The binder covered a largely helical, acidic face of UPF0435 protein AUC31_05210, from Bacillales. Glutamate and aspartate side chains ran along this surface, alongside a few arginines and a nonpolar patch of isoleucine, methionine and alanine.

The target sequence: MDLSKQSPENVDFMIEEIKTKLRMVNVDAMKAEHFNTSEYEDLREIYEMVKNRDNFSPNEMQAIASELGSLRK

The starting antibody Fv: VH: QVQLVQSGAEVKKPGSSVKVSCKASGGTSNSNGVSWVRQAPGQGLEWMGWIRTDDGVTNYAQKFQGRVIITADESSNTAYMELNSLKSEDTAVYYCAKIDILYSGGGIISFIRNLAIWGQGTMVTVSS VL: DIVLTQTPLSLPVSLGDQASISCRSSQSLPDSKAIRRLHWYLQKPGQSPKLLIYKASNRLSGVPDRFSGSGSGTDFTLKISRVEAEDLGVYFCSQSLENRRYTFGAGTKLELK

A model of the two together, with the target as the first chain:
């Protein structure tokens, strides 16, 4: 996936990968339509961090989930 | 911790260009981008632009659009800032800085998302 | 363009005084969004800026607890409960913006009377 360009498809892809990796269940709060396009770089950084790690502590997962929530409209 | 080491001071004539380098070494940063910030003598801090080092995507401050070129060489962990058509008001210290994304300390984990790692600065003097 | 207005621009103190520095943002954001984007730096003479406080109130590791940040919306404050000599320098507020853009206040010089 080429994430260099911002698109709704790239946002949905990154959100789904993060949700899957962290085993999150709150689906409707985490869709591209709920994100401001100006937050793309912040979302991409979360995705890159999560993609490159295999394990997360409960505190880390909570911090990541909270940060994702803060990027919503 | 990541350290940013910049190239040495430069003296330039009006109308010329300057290219400042910023090499990252040591430690680990969880951000792949570099920002450039300048400070004229006795003045405040002024953000100039940013580059994402893995694919070269840039964002420039409107004031510098068309005069600044920020590049990166990922293989050497070095970013560059070139400022063209220099004027006397471009006399300043030029800093590179990196965003630190995630902080973990004292059982608390939070996203910093701030310029926490700064180079030592490069003085550029444009003589009138 | 977002403007951060710092007051005062110069703050003369005696050691042991309490100091208070204000930062006002021209951007009106919901409180939670504004808080996560407001930060404070100290620049000592001859040095690069150093991050002190991120997201309005969180001290970076190694920053003494005499430093505290507060505020919401457009109005933010940095307080030093008892100024020490090592606290002298210029304090900048900063706002992180979308797409890795940043803006800085003009600075407040904390100096001895």
């Amino acid at each position: 996936m080429d994430l260099s360009k911002q698109s709704p498809e790239n946002v949905d892809f990154m959100i789904e990968e993060i949700k899957t990796k962290l085993r999150m269940v709150n689906v409707d709060a985490m869709k591209a339509e709920h994100f401001n396009t100006s937050e793309y770089e912040d979302l991409r950084e979360i995705y890159e961090m999560v993609k490159n790690r295999d394990n997360f502590s409960p505190n880390e997962m909570q911090a990541i989930a909270s940060e994702l929530g803060s990027l919503r409209k | 911790q990541v350290q940013l080491v910049q190239s040495g001071a430069e003296v330039k004539k009006p109308g010329s260009s300057v290219k400042v380098s910023c090499k990252a070494s040591g430690g680990t940063s969880n951000s792949n981008g570099v920002s450039w910030v300048r400070q004229a003598p006795g003045q405040g801090l002024e953000w100039m632009g940013w580059i994402r080092t893995d694919d070269g995507v840039t964002n420039y401050a409107q004031k510098f659009q068309g005069r600044v070129i920020i590049t990166a060489d990922e293989s050497s962990n070095t970013a560059y800032m070139e400022l063209n058509s220099l004027k006397s008001e471009d006399t300043a210290v030029y800093y590179c800085a990196k965003i630190d994304i995630l902080y973990s300390g004292g059982g608390i984990i939070s996203f910093i998302r701030n310029l926490a790692i700064w180079g030592q600065g490069t003085m550029v003097t444009v003589s009138s | 363009d977002i403007v951060l207005t710092q007051t005062p621009l110069s703050l003369p103190v005696s050691l042991g005084d309490q100091a208070s520095i204000s930062c006002r943002s021209s951007q009106s954001l919901p409180d939670s969004k504004a808080i996560r984007r407001l930060h404070w730096y100290l620049q000592k003479p001859g040095q690069s800026p150093k991050l002190l406080i991120y997201k309005a109130s969180n001290r970076l590791s190694g920053v003494p607890d005499r430093f505290s940040g507060s505020g919401s919306g457009t109005d933010f404050t940095l307080k030093i409960s008892r100024v020490e000599a090592e606290d002298l320098g210029v304090y900048f507020c900063s706002q992180s913006l979308e797409n890795r853009r940043y803006t800085f206040g003009a600075g407040t010089k904390l100096e001895l009377k």

All structures and binding outcomes here were computed; none was measured. Binder residues carry the label VH or VL, numbered sequentially along each chain, and unlabelled residues belong to the target. Each step was compared with the baseline, the best design up to that point.

## Step 1: Charges in CDR-H2 and CDR-H3

VH D54K, D55V and R113N ranked lower. Both aspartates had formed salt bridges with Arg44, and VH Arg113 with Asp42, Glu45 and Glu67. The variant could not be placed reliably on the target, plausibly because so much charge pairing disappeared at once.

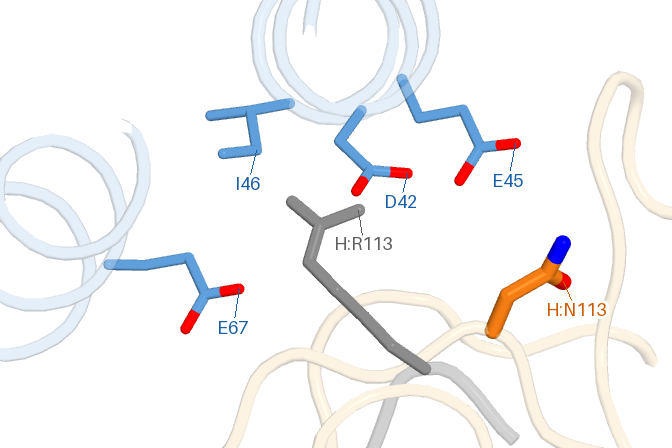
VH R113N near Asp42, Glu45, Ile46 and Glu67, with the old side chain gray, the new one orange and target residues blue. In every panel, a dashed line is a polar contact in that particular model; the text goes by what most predictions agree on, which may be fewer bonds.

## Step 2: Arginines on both chains

VH I99R with VL R36Q and R100Q ranked higher and became the baseline. VH Ile99 had lacked a stable partner, whereas arginine there paired with Asp42 and Glu45, as VL Arg100 had before. VL position 36 gave up its bridges to Asp42 and Glu67, and both glutamines only grazed the target. The acidic cluster may have been better served by a charge arriving from CDR-H3.

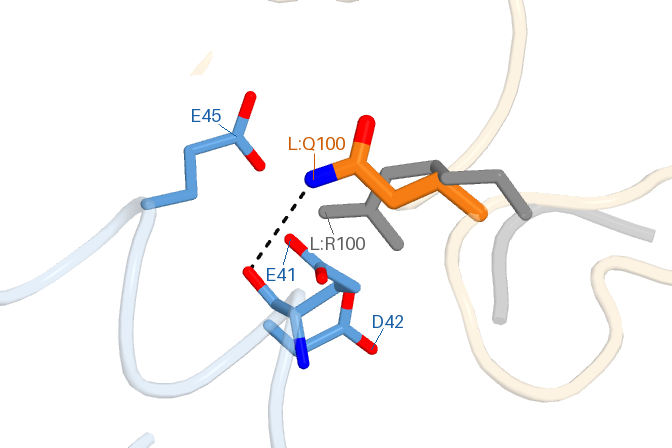
VL R100Q beside Glu41, Asp42 and Glu45.

## Step 3: VH positions 52 and 111

With VH R52W and F111D, the design ranked lower and the binder shifted. Tryptophan lay against Arg44, Glu45 and Glu48 but could not replace arginine's salt bridge to Glu41. VH Phe111 had rested on Ile46, Met49, Ile64 and Glu67; aspartate, a poor match for nonpolar or acidic neighbours, merely brushed Glu67.

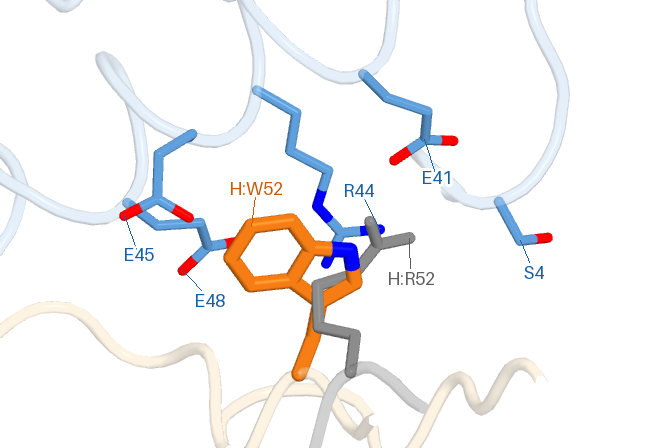
VH R52W with Ser4, Glu41, Arg44, Glu45 and Glu48.

## Step 4: CDR-H1 and CDR-H3

VH N30Y, G33I and I109P ranked higher, and all were kept. VH Tyr30 settled against Met49, which asparagine had hardly reached, while VH Ile33 just met Glu45. Proline preserved isoleucine's contacts with Asn59, Glu60 and Ala63, perhaps stiffening the loop. In the shifted pose, VH Ile108 also reached Asn59 and Ala63, and VH Tyr103 hydrogen-bonded to Glu60.

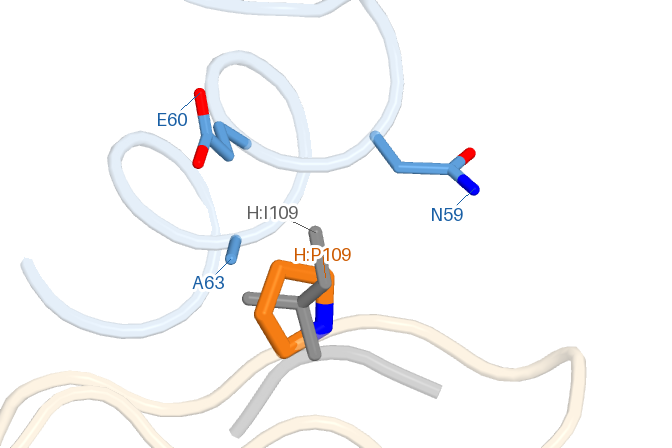
VH I109P beside Asn59, Glu60 and Ala63.

## Step 5: Lysines and a tyrosine

Combining VH S31K and P109Y with VL Q100K gave a design that ranked far lower. VH Lys31 lost serine's hydrogen bond to Glu45. The bulkier VH Tyr109 missed Ala63, and neighbouring VH Ile108 came away from the target. VL Lys100 did form salt bridges with Asp42 and Glu45, but these apparently could not compensate.

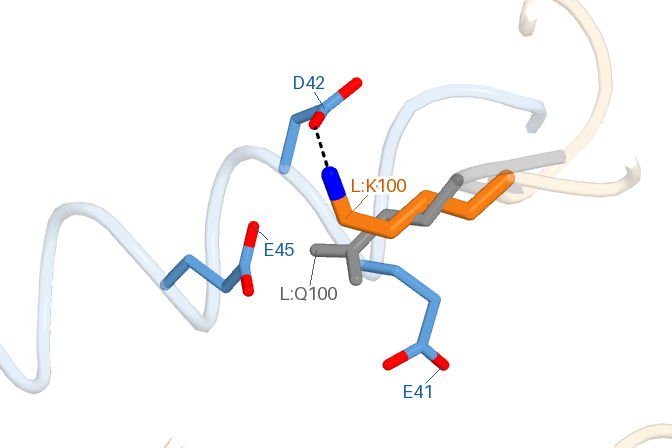
VL Q100K beside Glu41, Asp42 and Glu45.

## Step 6: Nonpolar side chains of CDR-H3

VH I101E, I108L and F111R also ranked far lower. VH Phe111 had spanned Met49, Glu60, Ala63, Ile64 and Glu67, yet arginine found no lasting partner, even with acids nearby. VH Leu108 only skimmed Asn59 and Ala63, and VH position 101 lost its faint contact with Arg53. Uncovering the nonpolar patch was a likely cost.

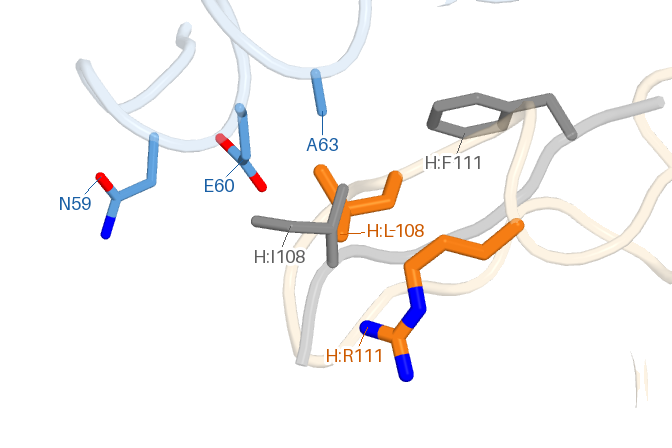
VH F111R and I108L near Asn59, Glu60 and Ala63, with the old binder overlaid on the new pose.

## Step 7: Larger residues in both CDR3 loops

The design carrying VH P109K, VH I112Y and VL Q100Y ranked far lower. The pose moved, and lysine held none of proline's contacts. VH Ile112 had touched Asp42, Ile46 and Glu67, but tyrosine retained only Glu67. VL Tyr100 kept contact with Glu41 and a hydrogen bond to Asp42, suggesting that the trouble lay mainly in CDR-H3.

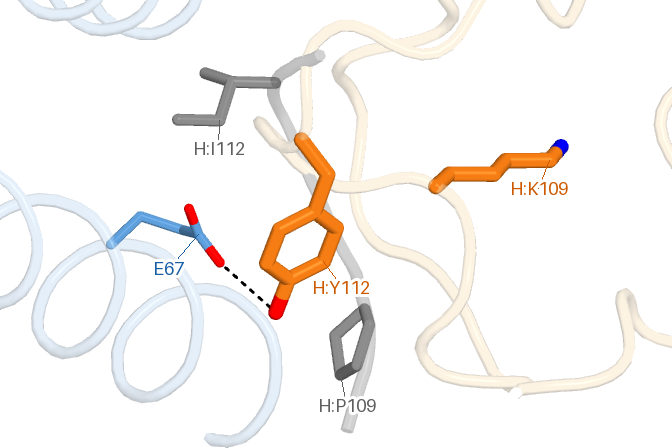
VH I112Y and P109K with Glu67, the old binder superimposed on the new pose.

## Step 8: VH position 50 and VL position 32

VH W50Y plus VL S32R ranked lower. Tyrosine leaned on Glu41 as tryptophan had. The arginine, replacing an unengaged serine, reached Arg72 and Lys73 and hydrogen-bonded to the Arg72 backbone, while VL Lys33 lost its own bond there. Bringing positive charge to this basic tail may have offset the new contact.

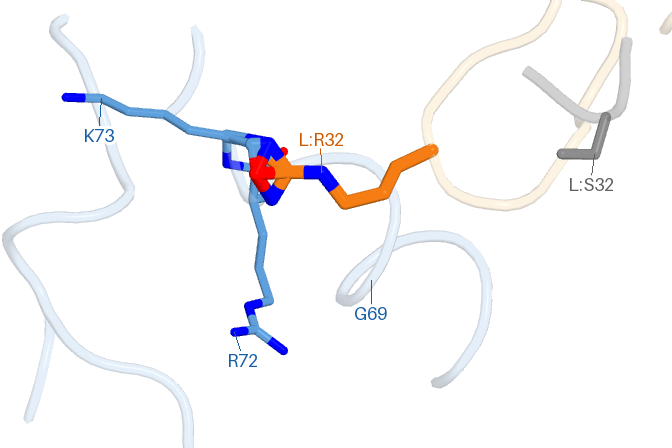
VL S32R near Gly69, Arg72 and Lys73, with the old binder overlaid on the new pose.

## Step 9: The CDR-H3 backbone

After VH P109G, S110W and I112P, the design ranked far lower. Tryptophan traded serine's hydrogen bond to Glu67 for contact with Met49 and Glu60. VH Gly109 and Pro112 lost their predecessors' hold on the target, and the binder moved. Glycine loosens a backbone and proline restricts it, so the loop was probably reshaped.

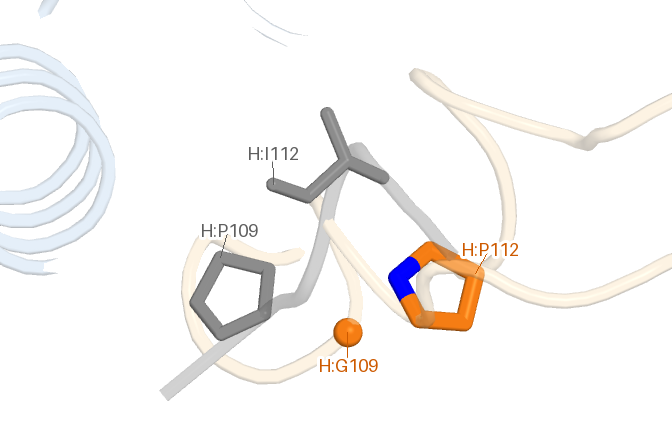
VH P109G and I112P, with the old binder overlaid on the new pose and no target residue close enough to draw.

## Step 10: VH position 114 and VL position 37

VH N114G and VL R37K ranked higher, giving a new baseline. VL Arg37 had paired with Glu39; lysine reached both Glu39 and Asp42. VH position 114 made no steady contact before or after, though glycine may have let the loop adjust. VH Phe111 regained Ile46 and VH Arg113 its bridge to Glu67, while VH Tyr103 released Glu60.

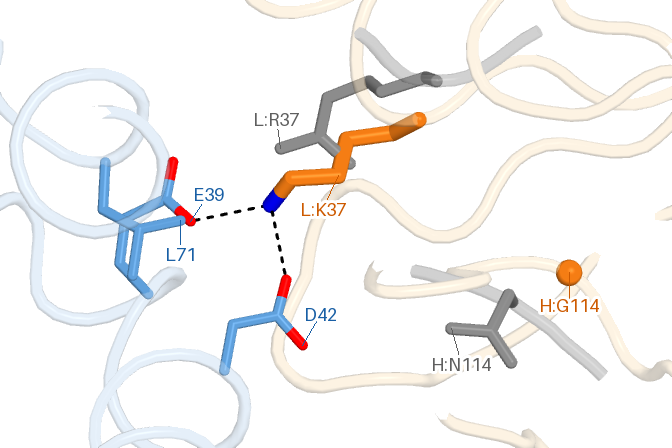
VL R37K and VH N114G with Glu39, Asp42 and Leu71.

## Step 11: CDR-L1 and CDR-L3

VL K37R together with VL N99I ranked lower. Restoring arginine dropped the bridge to Asp42. VL Asn99 had hydrogen-bonded to the backbone of Thr37, Tyr40 and Glu41, which isoleucine's side chain could not do, although the main-chain bond to Ser38 survived. Either loss could have mattered.

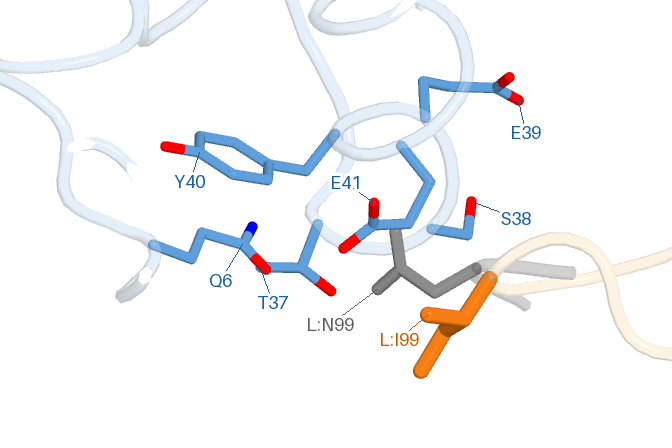
VL N99I with Gln6 and the stretch from Thr37 to Glu41.

## Step 12: Rings in the heavy chain

The combination of VH W50Y, I101P and Y103F ranked lower. VH Tyr50 still met Glu41, and proline sat closer against Glu45 than isoleucine had. VH Tyr103 had touched Met49 and hydrogen-bonded to Arg53; phenylalanine did neither, hinting that the hydroxyl helped hold the ring in place.

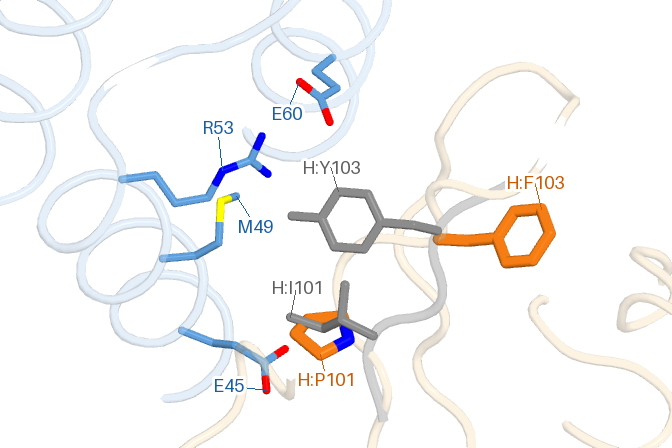
VH I101P and Y103F with Glu45, Met49, Arg53 and Glu60.

## Step 13: VH positions 52, 103 and 111

VH R52D, Y103K and F111Y likewise ranked lower. VH Arg52 had bound Glu41 and the Ser4 backbone. Aspartate paired with Arg44 instead, but sat near the like-charged Glu48, and VH Asp54 lost its Arg44 bridge. VH Lys103 let go of Met49 and Arg53. VH Tyr111 stayed on the nonpolar patch, exchanging Met49 for Ile64.

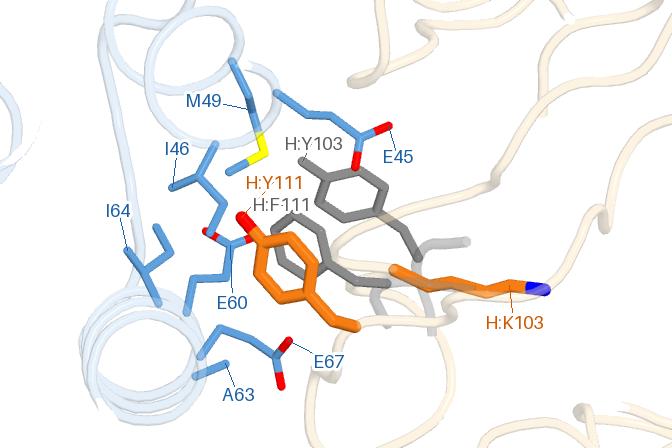
VH F111Y and Y103K among Glu45, Ile46, Met49, Glu60, Ala63, Ile64 and Glu67.

## Step 14: Two substitutions in CDR-L3

VL L97I with N99D ranked lower. Isoleucine grazed Ser38 just as leucine had. Aspartate matched asparagine's shape but lacked its hydrogen-bond donor, so the bonds to the Thr37, Tyr40 and Glu41 backbone vanished. Its charge beside Glu41 probably added to the cost.

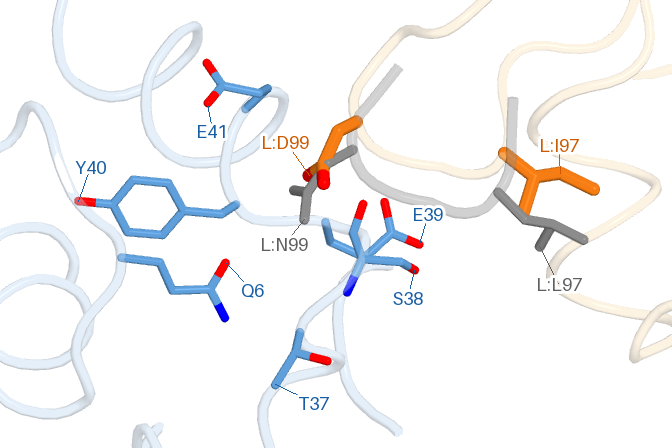
VL N99D and L97I with Gln6 and Thr37 through Glu41.

## Step 15: Changes across three loops

With VH N32L, VH R52G and VL L97D, the design ranked far lower. Leucine met Glu48 more closely than asparagine had, but glycine lost arginine's contacts with Ser4, Glu41 and Arg44. VL Asp97 no longer brushed Ser38. The damage seemed to spread, as VL Asn99 lost bonds to Thr37 and Ser38, and VL Lys37 its bridge to Asp42.

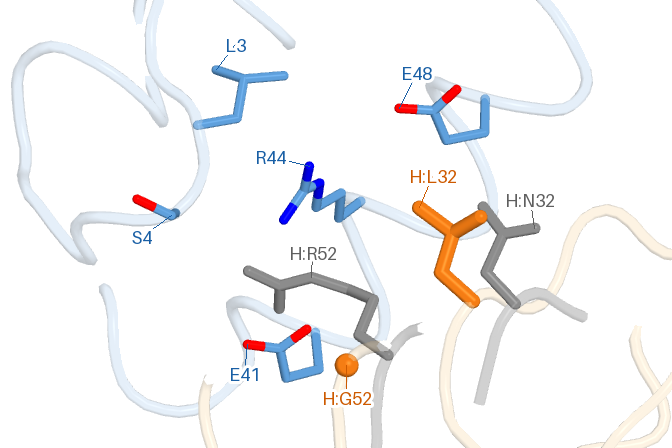
VH R52G and N32L with Leu3, Ser4, Glu41, Arg44 and Glu48.

## What this target wanted

The best design combined steps 2, 4 and 10. It ranked far higher than the start, with a confidently predicted interface.

Its sequence: VH: QVQLVQSGAEVKKPGSSVKVSCKASGGTSYSNIVSWVRQAPGQGLEWMGWIRTDDGVTNYAQKFQGRVIITADESSNTAYMELNSLKSEDTAVYYCAKRDILYSGGGIPSFIRGLAIWGQGTMVTVSS VL: DIVLTQTPLSLPVSLGDQASISCRSSQSLPDSKAIQKLHWYLQKPGQSPKLLIYKASNRLSGVPDRFSGSGSGTDFTLKISRVEAEDLGVYFCSQSLENQRYTFGAGTKLELK

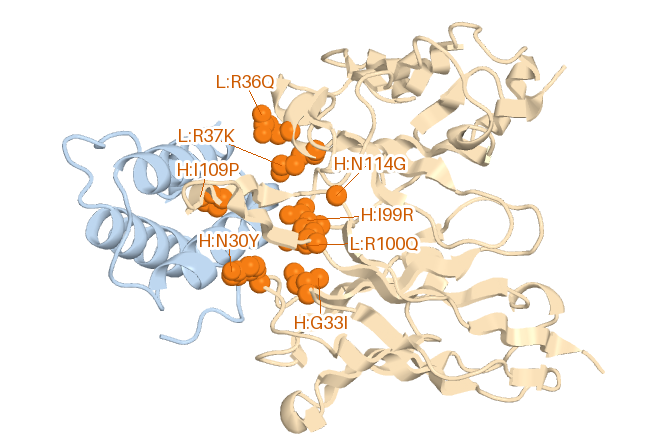
The final complex, with the target pale blue, the binder pale orange and side chains that differ from the start as orange spheres.

Because substitutions came in groups, their individual effects remained inferences. The predictions favored well-placed positive charges: VH Arg99 at Asp42 and Glu45, VH Arg52 at Glu41, VL Lys37 at Glu39 and Asp42, and VH Arg113 and VL Lys55 at Glu67. Arg44 was matched by VH Asp54 and Asp55.

Over Ile46, Met49 and Ala63, the predictions favored an uncharged CDR-H3 surface built from aromatic VH Phe111 and compact VH Pro109, with VH Tyr103 also bonding to Arg53. On the light chain, they favored neutral amides: VL Asn99 for the backbone around Tyr40, and VL Gln100 for Asp42.

The predictions argued against charge at VH 103, 109 or 111, replacing VH Pro109 and Ile112, removing VH Arg52, and giving up the hydrogen-bond donor at VL 99. Extra positive charge alone was no guarantee, even on this acidic face.